A positively charged arginine stands on a strand of the target, a peptidyl-prolyl cis-trans isomerase from the PACMAD clade of grasses, amid a mixed surface of hydrophobic and polar residues. The binder is a 65-residue minibinder. None of its variants has been made or assayed, so all structures and binding effects here are predictions.

Target sequence: MALSGRRRSVPLCLWLALAAATLTLTQAHEDTEAELNKITNKVFLDIQIDGKPVGRILIGLNGKAAPRTTGEKGIGKHGERLHYKGTFFTRVVTGFIIQGGDVVNNNGSGCDSIYGDKFADEDFKLHHKLGVVSMVNEVNILPDGQRKAVKDTNGSQFFITVADTPKTRGLDGQHVVFGRVISGMDVVHKIEALGNFNMAETGQKGRVLIANSGELPMSDELK

Starting binder sequence: MTRRERVEQAFAELLAAYRDGRISASEMRKALFAEFTGPADRELLARLFNRNRGAFRRGDLLDPD

The two are predicted to dock like this:
Amino acid sequence: MALSGRRRSVPLCLWLALAAATLTLTQAHEDTEAELNKITNKVFLDIQIDGKPVGRILIGLNGKAAPRTTGEKGIGKHGERLHYKGTFFTRVVTGFIIQGGDVVNNNGSGCDSIYGDKFADEDFKLHHKLGVVSMVNEVNILPDGQRKAVKDTNGSQFFITVADTPKTRGLDGQHVVFGRVISGMDVVHKIEALGNFNMAETGQKGRVLIANSGELPMSDELK
Amino acid sequence: MTRRERVEQAFAELLAAYRDGRISASEMRKALFAEFTGPADRELLARLFNRNRGAFRRGDLLDPD
């Protein structure tokens, strides 16, 4: 079905005015960290460790800072089932991160979204503080032995920071922060307390299961 | 044996050890860059890691030293 029919035409001068207004709004929209930190959606992860429930992690999404990452092609909502249900946190690095969200292979090796595509880095304006949720991507090794993220290689995998150190702050500018833990950091630390853990290195079954996940309505008492 | 061939052989051996679960990606990276310190060797190591990026589990190269 074509959306044919010229309902109205917009003269060139109106298009130029709209373009100028768009530039002004774009500049204003980049203004404050407070606006970018606004929580637009709440997502929960119900966690089991070794088959035993240990609680819920509630994540607030930064839908203004990262609308595509938080949307249908990222970890988001709508048009999609709760696709993290049944996946594991596949890696723990104590004092650094916990990593999960491999919807492709459920072992940490998945590199694409559920649609088979990698997607772009939206921006890097949010910082890696304690308890932020950020995208896993591909990493290059530089000749000095340091690591540098490969641009625009986001898939489904994410990590949650468990500390605020020079090492976690070193992720700034390289990984897209798109959320933060708004409740359940005690559950995050229970996962971290398992110690250094990588499913690939142990050859073992997953221990940290996202037994359920979903979106909760926003409320006036968000805090 | 050439220097280039020694670097490539060491990389291949440690990659196999990583894939077998005998060492971590961080251990592999540290060992190689400690063994081969010349600028040409470092450039080659960087290229080998980046050409073989698909052999590493996602995020394994992210880990701190």

That arginine is target R91, and in the starting design it forms salt bridges with binder D60 and D63. These belong to the binder's C-terminal loop, which also reaches target F96, F159 and H175. Binder helices 2 and 3 meet a second region, from target N140 to G145. Each trial mutates the current lead, initially the starting design, and is compared with it.

## Trial 1: F33M+R58S

F33M+R58S is expected to hurt binding severely. In the lead, binder F33 on helix 2 rests against target I141, P143 and G145, while loop residue R58 forms a salt bridge with target E138 and reaches C111, V136, N137 and Q157. The variant loses an aromatic ring and a long charged side chain, and cannot be placed reliably. Either change could be responsible.

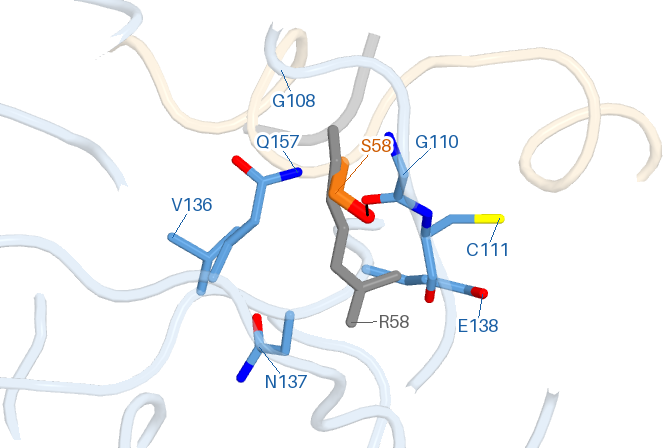
Binder R58S near target C111, N137 and E138, with the old side chain gray, the new one orange and target residues blue. Only one of the repeated predictions is pictured each time, with dashes for its possible hydrogen bonds; the discussion ignores those that don't recur across predictions.

## Trial 2: F49V+D60Q

A large loss of binding is predicted for F49V+D60Q. Binder F49 on helix 3 lies against target I141, and D60 pairs with target R91 while hydrogen bonding to N198. Valine has less reach and glutamine has no charge, so both contacts may suffer, though the variant's position is too uncertain to tell.

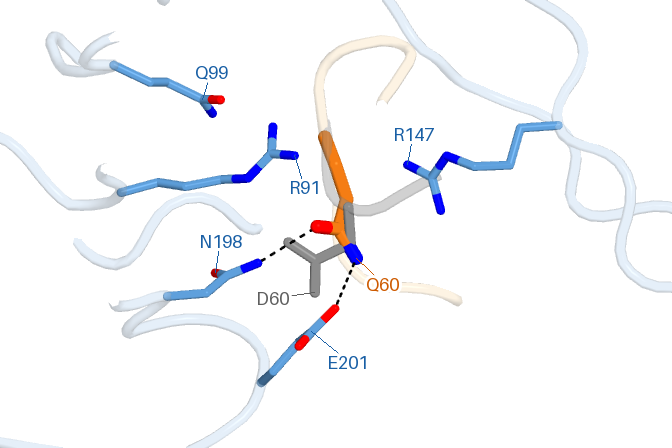
Binder D60Q with target R91, Q99 and N198.

## Trial 3: L62Y+D63W

L62Y+D63W is also expected to hurt badly. Binder L62 sits among target F96, F159, L171 and H175, and its loop neighbor D63 forms a salt bridge with R91. No dependable complex emerges. The larger rings may crowd the site, and tryptophan cannot replace the acid's charge.

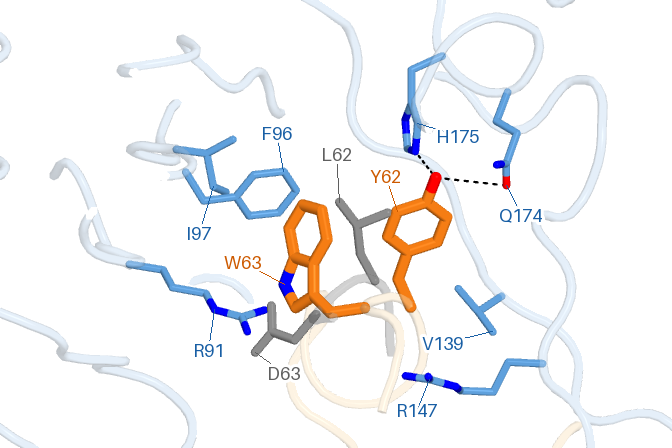
Binder L62Y+D63W with target R91, F96, R147 and H175.

## Trial 4: F33Y+R42F

The pair F33Y+R42F is expected to hurt considerably. Binder F33 and R42, on helices 2 and 3, both contact target P143 in the lead. Aromatic rings often stack well against proline, yet this variant has no well-defined placement, and the effects of the added hydroxyl and the lost arginine cannot be separated.

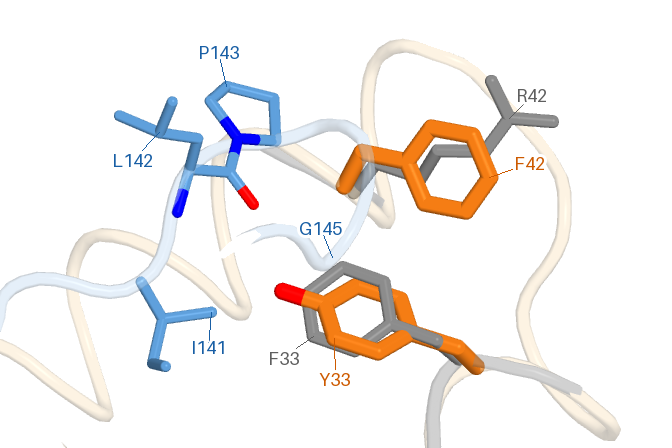
Binder F33Y+R42F laid onto the earlier design's pose, beside target I141, P143 and G145.

## Trial 5: P64N

P64N is expected to hurt. Near the end of the binder's loop, P64 rests against target F96 and K167. Asparagine is more polar and more flexible, which may suit the aromatic face of F96 less well, although the new arrangement is unresolved.

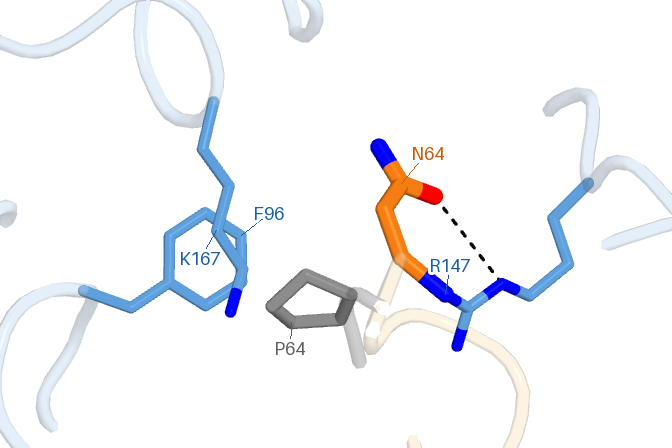
Binder P64N with target F96, R147 and K167.

## Trial 6: A46L+L62F

With A46L+L62F, predicted binding falls sharply. Binder A46 on helix 3 sits close against target L142 and P143, while L62 occupies the hydrophobic patch around F159. Both mutations add bulk where contact already exists. Crowding is plausible, but without a trustworthy model of the complex it cannot be assigned to either site.

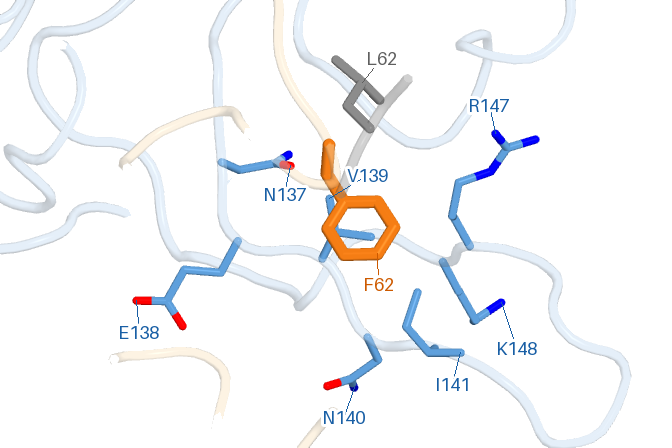
Binder L62F laid onto the earlier design's pose, with target V139, I141 and R147.

## Trial 7: R58G

R58G is expected to hurt. Glycine keeps the backbone hydrogen bonds to target Q99 and G108. It loses the salt bridge with E138, the hydrogen bonds to the C111 and T153 backbones, and the packing against C111, V136, N137 and Q157. The likely difficulty is that nothing compensates, since glycine offers no side chain and loosens the loop.

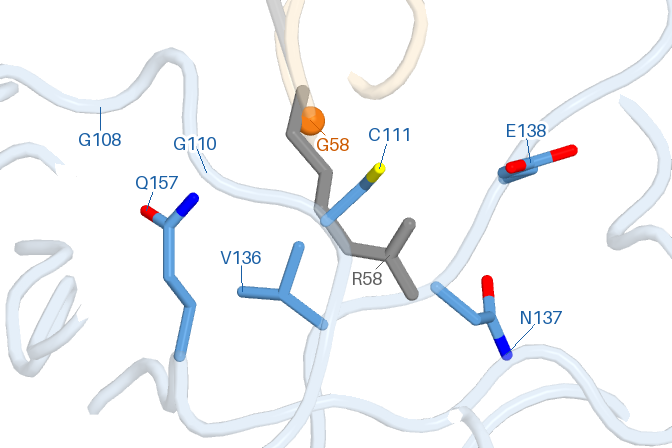
Binder R58G with target G108, C111, N137 and E138.

## Trial 8: R42L

On its own, R42L is expected to hurt. Binder R42 on helix 3 lies against target P143, a contact that leucine might seem able to supply, but the variant does not settle into a reliable position. Arginine's length or polar tip may matter, though the lead's contacts do not establish why.

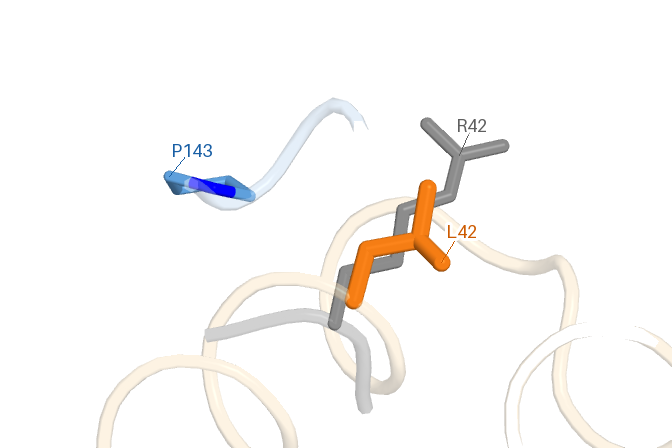
Binder R42L beside target P143.

## Trial 9: G59I

The loop mutation G59I is predicted to hurt. Isoleucine preserves glycine's backbone hydrogen bond to target R91 and adds packing against R91 and Q99, while binder F33 gains contact with target D144. However, binder R58 loses its backbone hydrogen bond to Q99, and binder L61 leaves target I141. A branched side chain here appears to displace its neighbors.

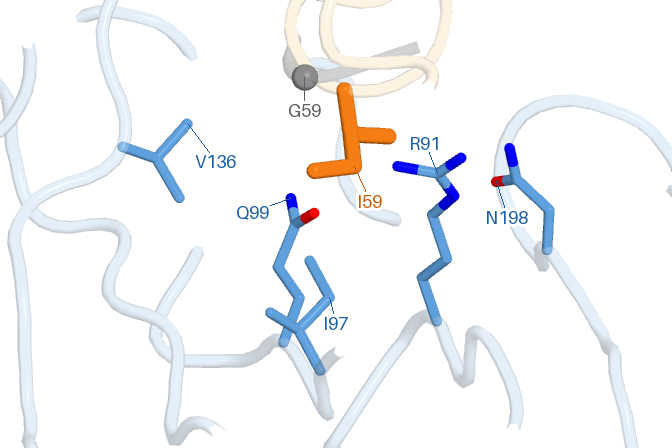
Binder G59I with target R91, I97 and Q99.

## Trial 10: R58P

R58P is expected to help. Proline gives up arginine's salt bridge with target E138 and most of its other contacts, but keeps the backbone hydrogen bond to Q99 and nestles against S109, G110 and C111. Unlike glycine, it supplies a compact nonpolar surface and restricts the backbone, which may hold the loop in a suitable shape. This variant becomes the current lead.

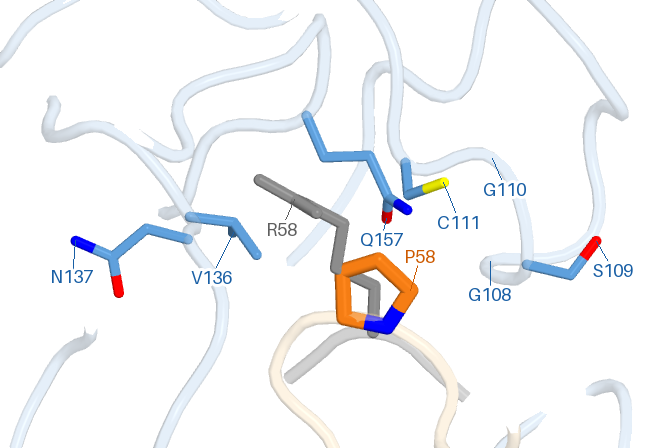
Binder P58 replacing R58, with target S109, G110 and C111.

## Trial 11: S24M+G59E

S24M+G59E is expected to hurt greatly. Binder S24, in a loop, only grazes target E201, while G59 hydrogen bonds to R91 through its backbone. Glutamate could in principle pair with R91, but no credible placement is found. Together with G59I, this suggests little tolerance for a side chain at position 59, although S24M may contribute.

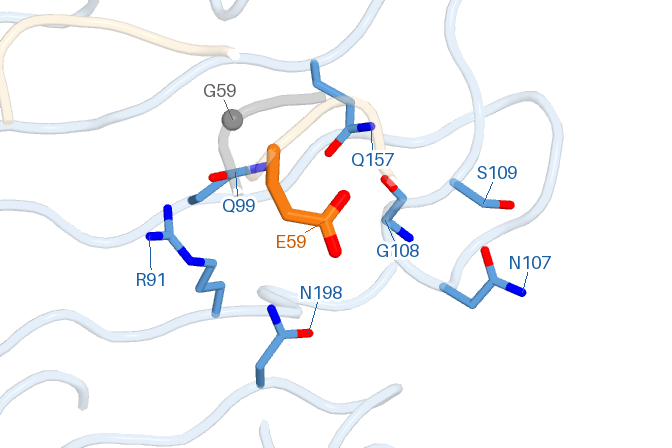
Binder G59E laid onto the earlier design's pose, with target R91, Q99 and N198.

## Trial 12: G21A+F33I

Binding is expected to suffer heavily from G21A+F33I. Binder loop residue G21 brushes target A200 and E201, and alanine brushes only E201. At position 33, firm contact with target I141 and G145 becomes marginal.

The interface also shifts elsewhere. Binder D60 loses its salt bridge with R91, R53 its hydrogen bond to N140, and N50 its bond to the I141 backbone. New links form from binder N50 to N140, the L62 backbone to R91, and D63 to R147. They apparently fail to compensate, and either mutation could drive the shift.

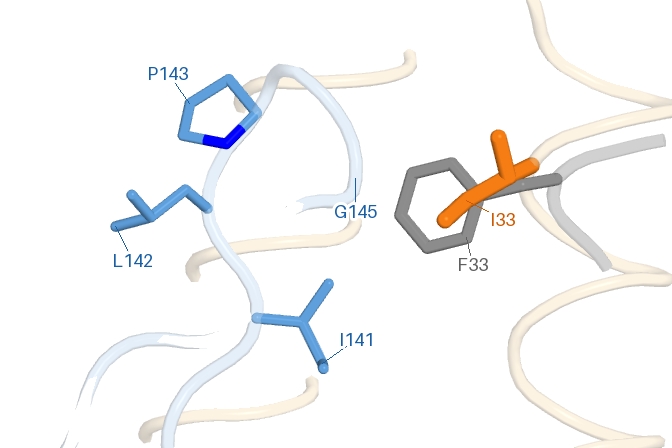
Binder F33I with target I141, P143 and G145.

## Trial 13: D60H

D60H alone is expected to hurt substantially. The lead's loop aspartate forms a salt bridge with target R91 and a hydrogen bond with N198, whereas the variant cannot be positioned with any certainty. Histidine is bulkier and lacks the negative charge. This result, consistent with the earlier pair containing D60Q, suggests that an acid is important here.

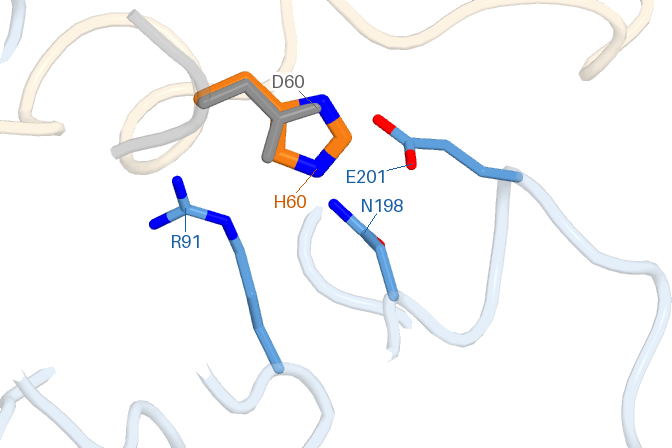
Binder D60H laid onto the earlier design's pose, with target R91, N198 and E201.

## Trial 14: R42L+F49M

A steep drop in predicted binding follows R42L+F49M. On binder helix 3, R42 contacts target P143 and F49 contacts I141, and the variant's arrangement is unresolved. R42L was already unfavorable in an earlier lead, so the separate cost of replacing the F49 ring with flexible methionine remains unclear.

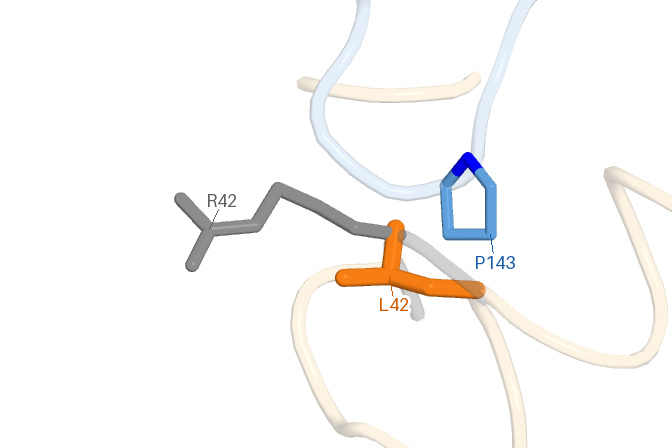
Binder R42L next to target P143.

## Trial 15: N50T

N50T is expected to help. Binder N50 on helix 3 lies against target N140 and hydrogen bonds to the I141 backbone, whereas threonine only skims N140. The contacts therefore do not explain the gain, though they suggest that this hydrogen bond is dispensable. The variant, carrying R58P+N50T, becomes the current lead.

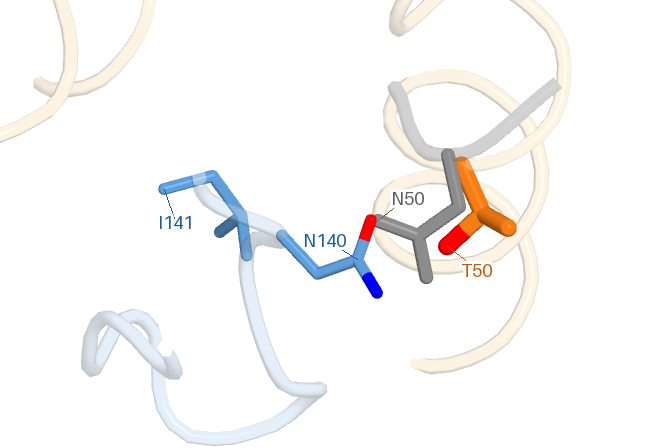
Binder N50T with target N140 and I141.

## Trial 16: R47E+L62M

Together, R47E+L62M is expected to help. Binder position 47 on helix 3 makes no lasting target contact with either charge. M62 retains leucine's contacts with target F159 and H175 and adds a backbone hydrogen bond to R147. Flexible methionine may fit this patch more easily than the rings tried earlier, but neither mutation is isolated. Both join the current lead.

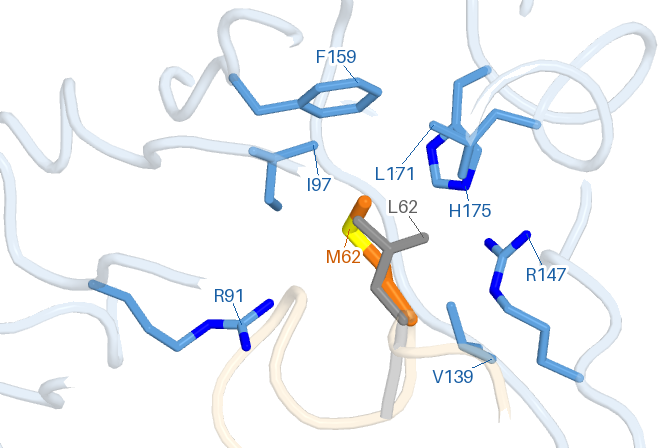
Binder L62M with target R147, F159, L171 and H175.

## Trial 17: R19E

R19E is expected to hurt. Neither residue at this helix 1 position holds a steady contact with the target, and binder M62 even gains contact with target L171. The interface does not account for the loss, which might reflect altered charge or stability within the binder.

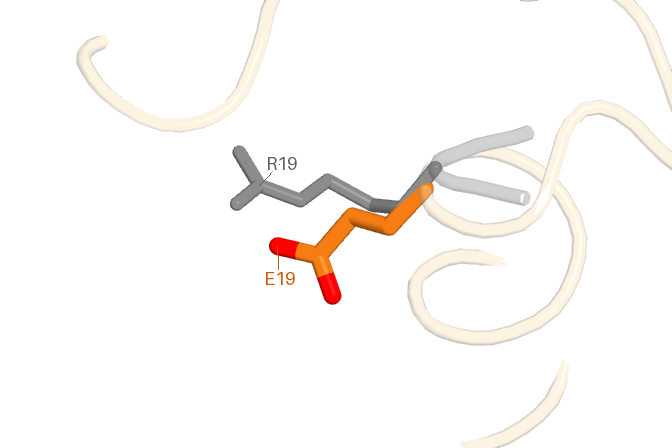
Binder R19E, with no target residue close enough to be drawn.

## Trial 18: R53F

The prediction for R53F is that it hurts markedly. Binder R53 on helix 3 forms a salt bridge with target E138, hydrogen bonds to N140 and rests against V150. Phenylalanine can supply neither polar interaction, which probably explains why the variant finds no convincing position on the target.

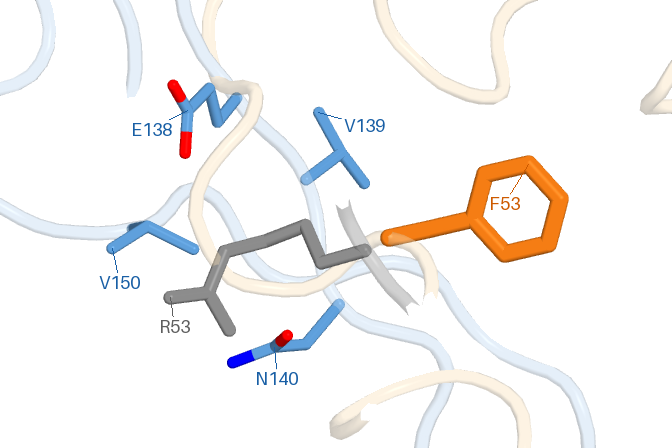
Binder R53F laid onto the earlier design's pose, with target E138, N140 and V150.

## The final design and what the target favors

The best design carries R47E+N50T+R58P+L62M. It is predicted to bind far better than the starting design, and its interface is modelled with confidence.

Final binder sequence: MTRRERVEQAFAELLAAYRDGRISASEMRKALFAEFTGPADRELLAELFTRNRGAFRPGDLMDPD

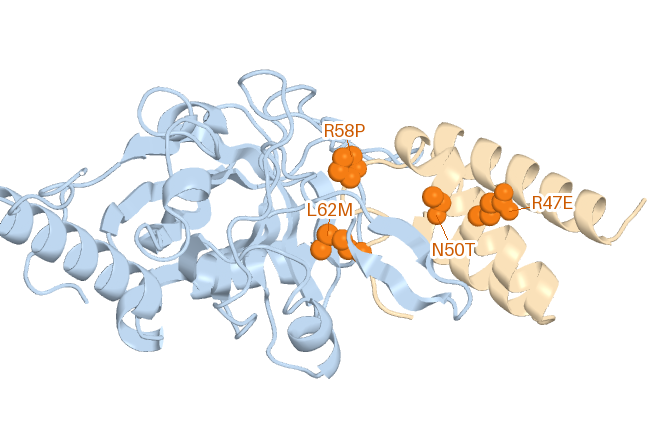
The whole final complex, with the target pale blue, the binder pale orange and side chains that differ from the start as orange spheres.

The predictions favor complementary charges at two places: an acid at binder position 60 for target R91, and arginine at 53 for target E138 and N140. Binder D63 also pairs with R91, although it was never changed alone.

In the binder's C-terminal loop, they favor proline at 58 against target S109 to C111, glycine at 59 beside R91, and proline at 64 against F96. Position 62 appears to suit a nonaromatic hydrophobic side chain against F159 and H175, with methionine favored in combination with E47.

The target's I141 to P143 stretch is covered by binder F33, R42, A46, F49 and L61. Arginine is favored over leucine at 42, while support for keeping F33, A46 and F49 comes only from paired mutations. Threonine is preferred to asparagine at 50, despite making less contact.

The predictions argue against removing the charges at 53 and 60, putting glycine at 58, adding bulk at 59, or reversing the charge at 19, even though that position lies off the interface. Aromatic rings at 62 also look unpromising, with the caveat that each came with a second mutation.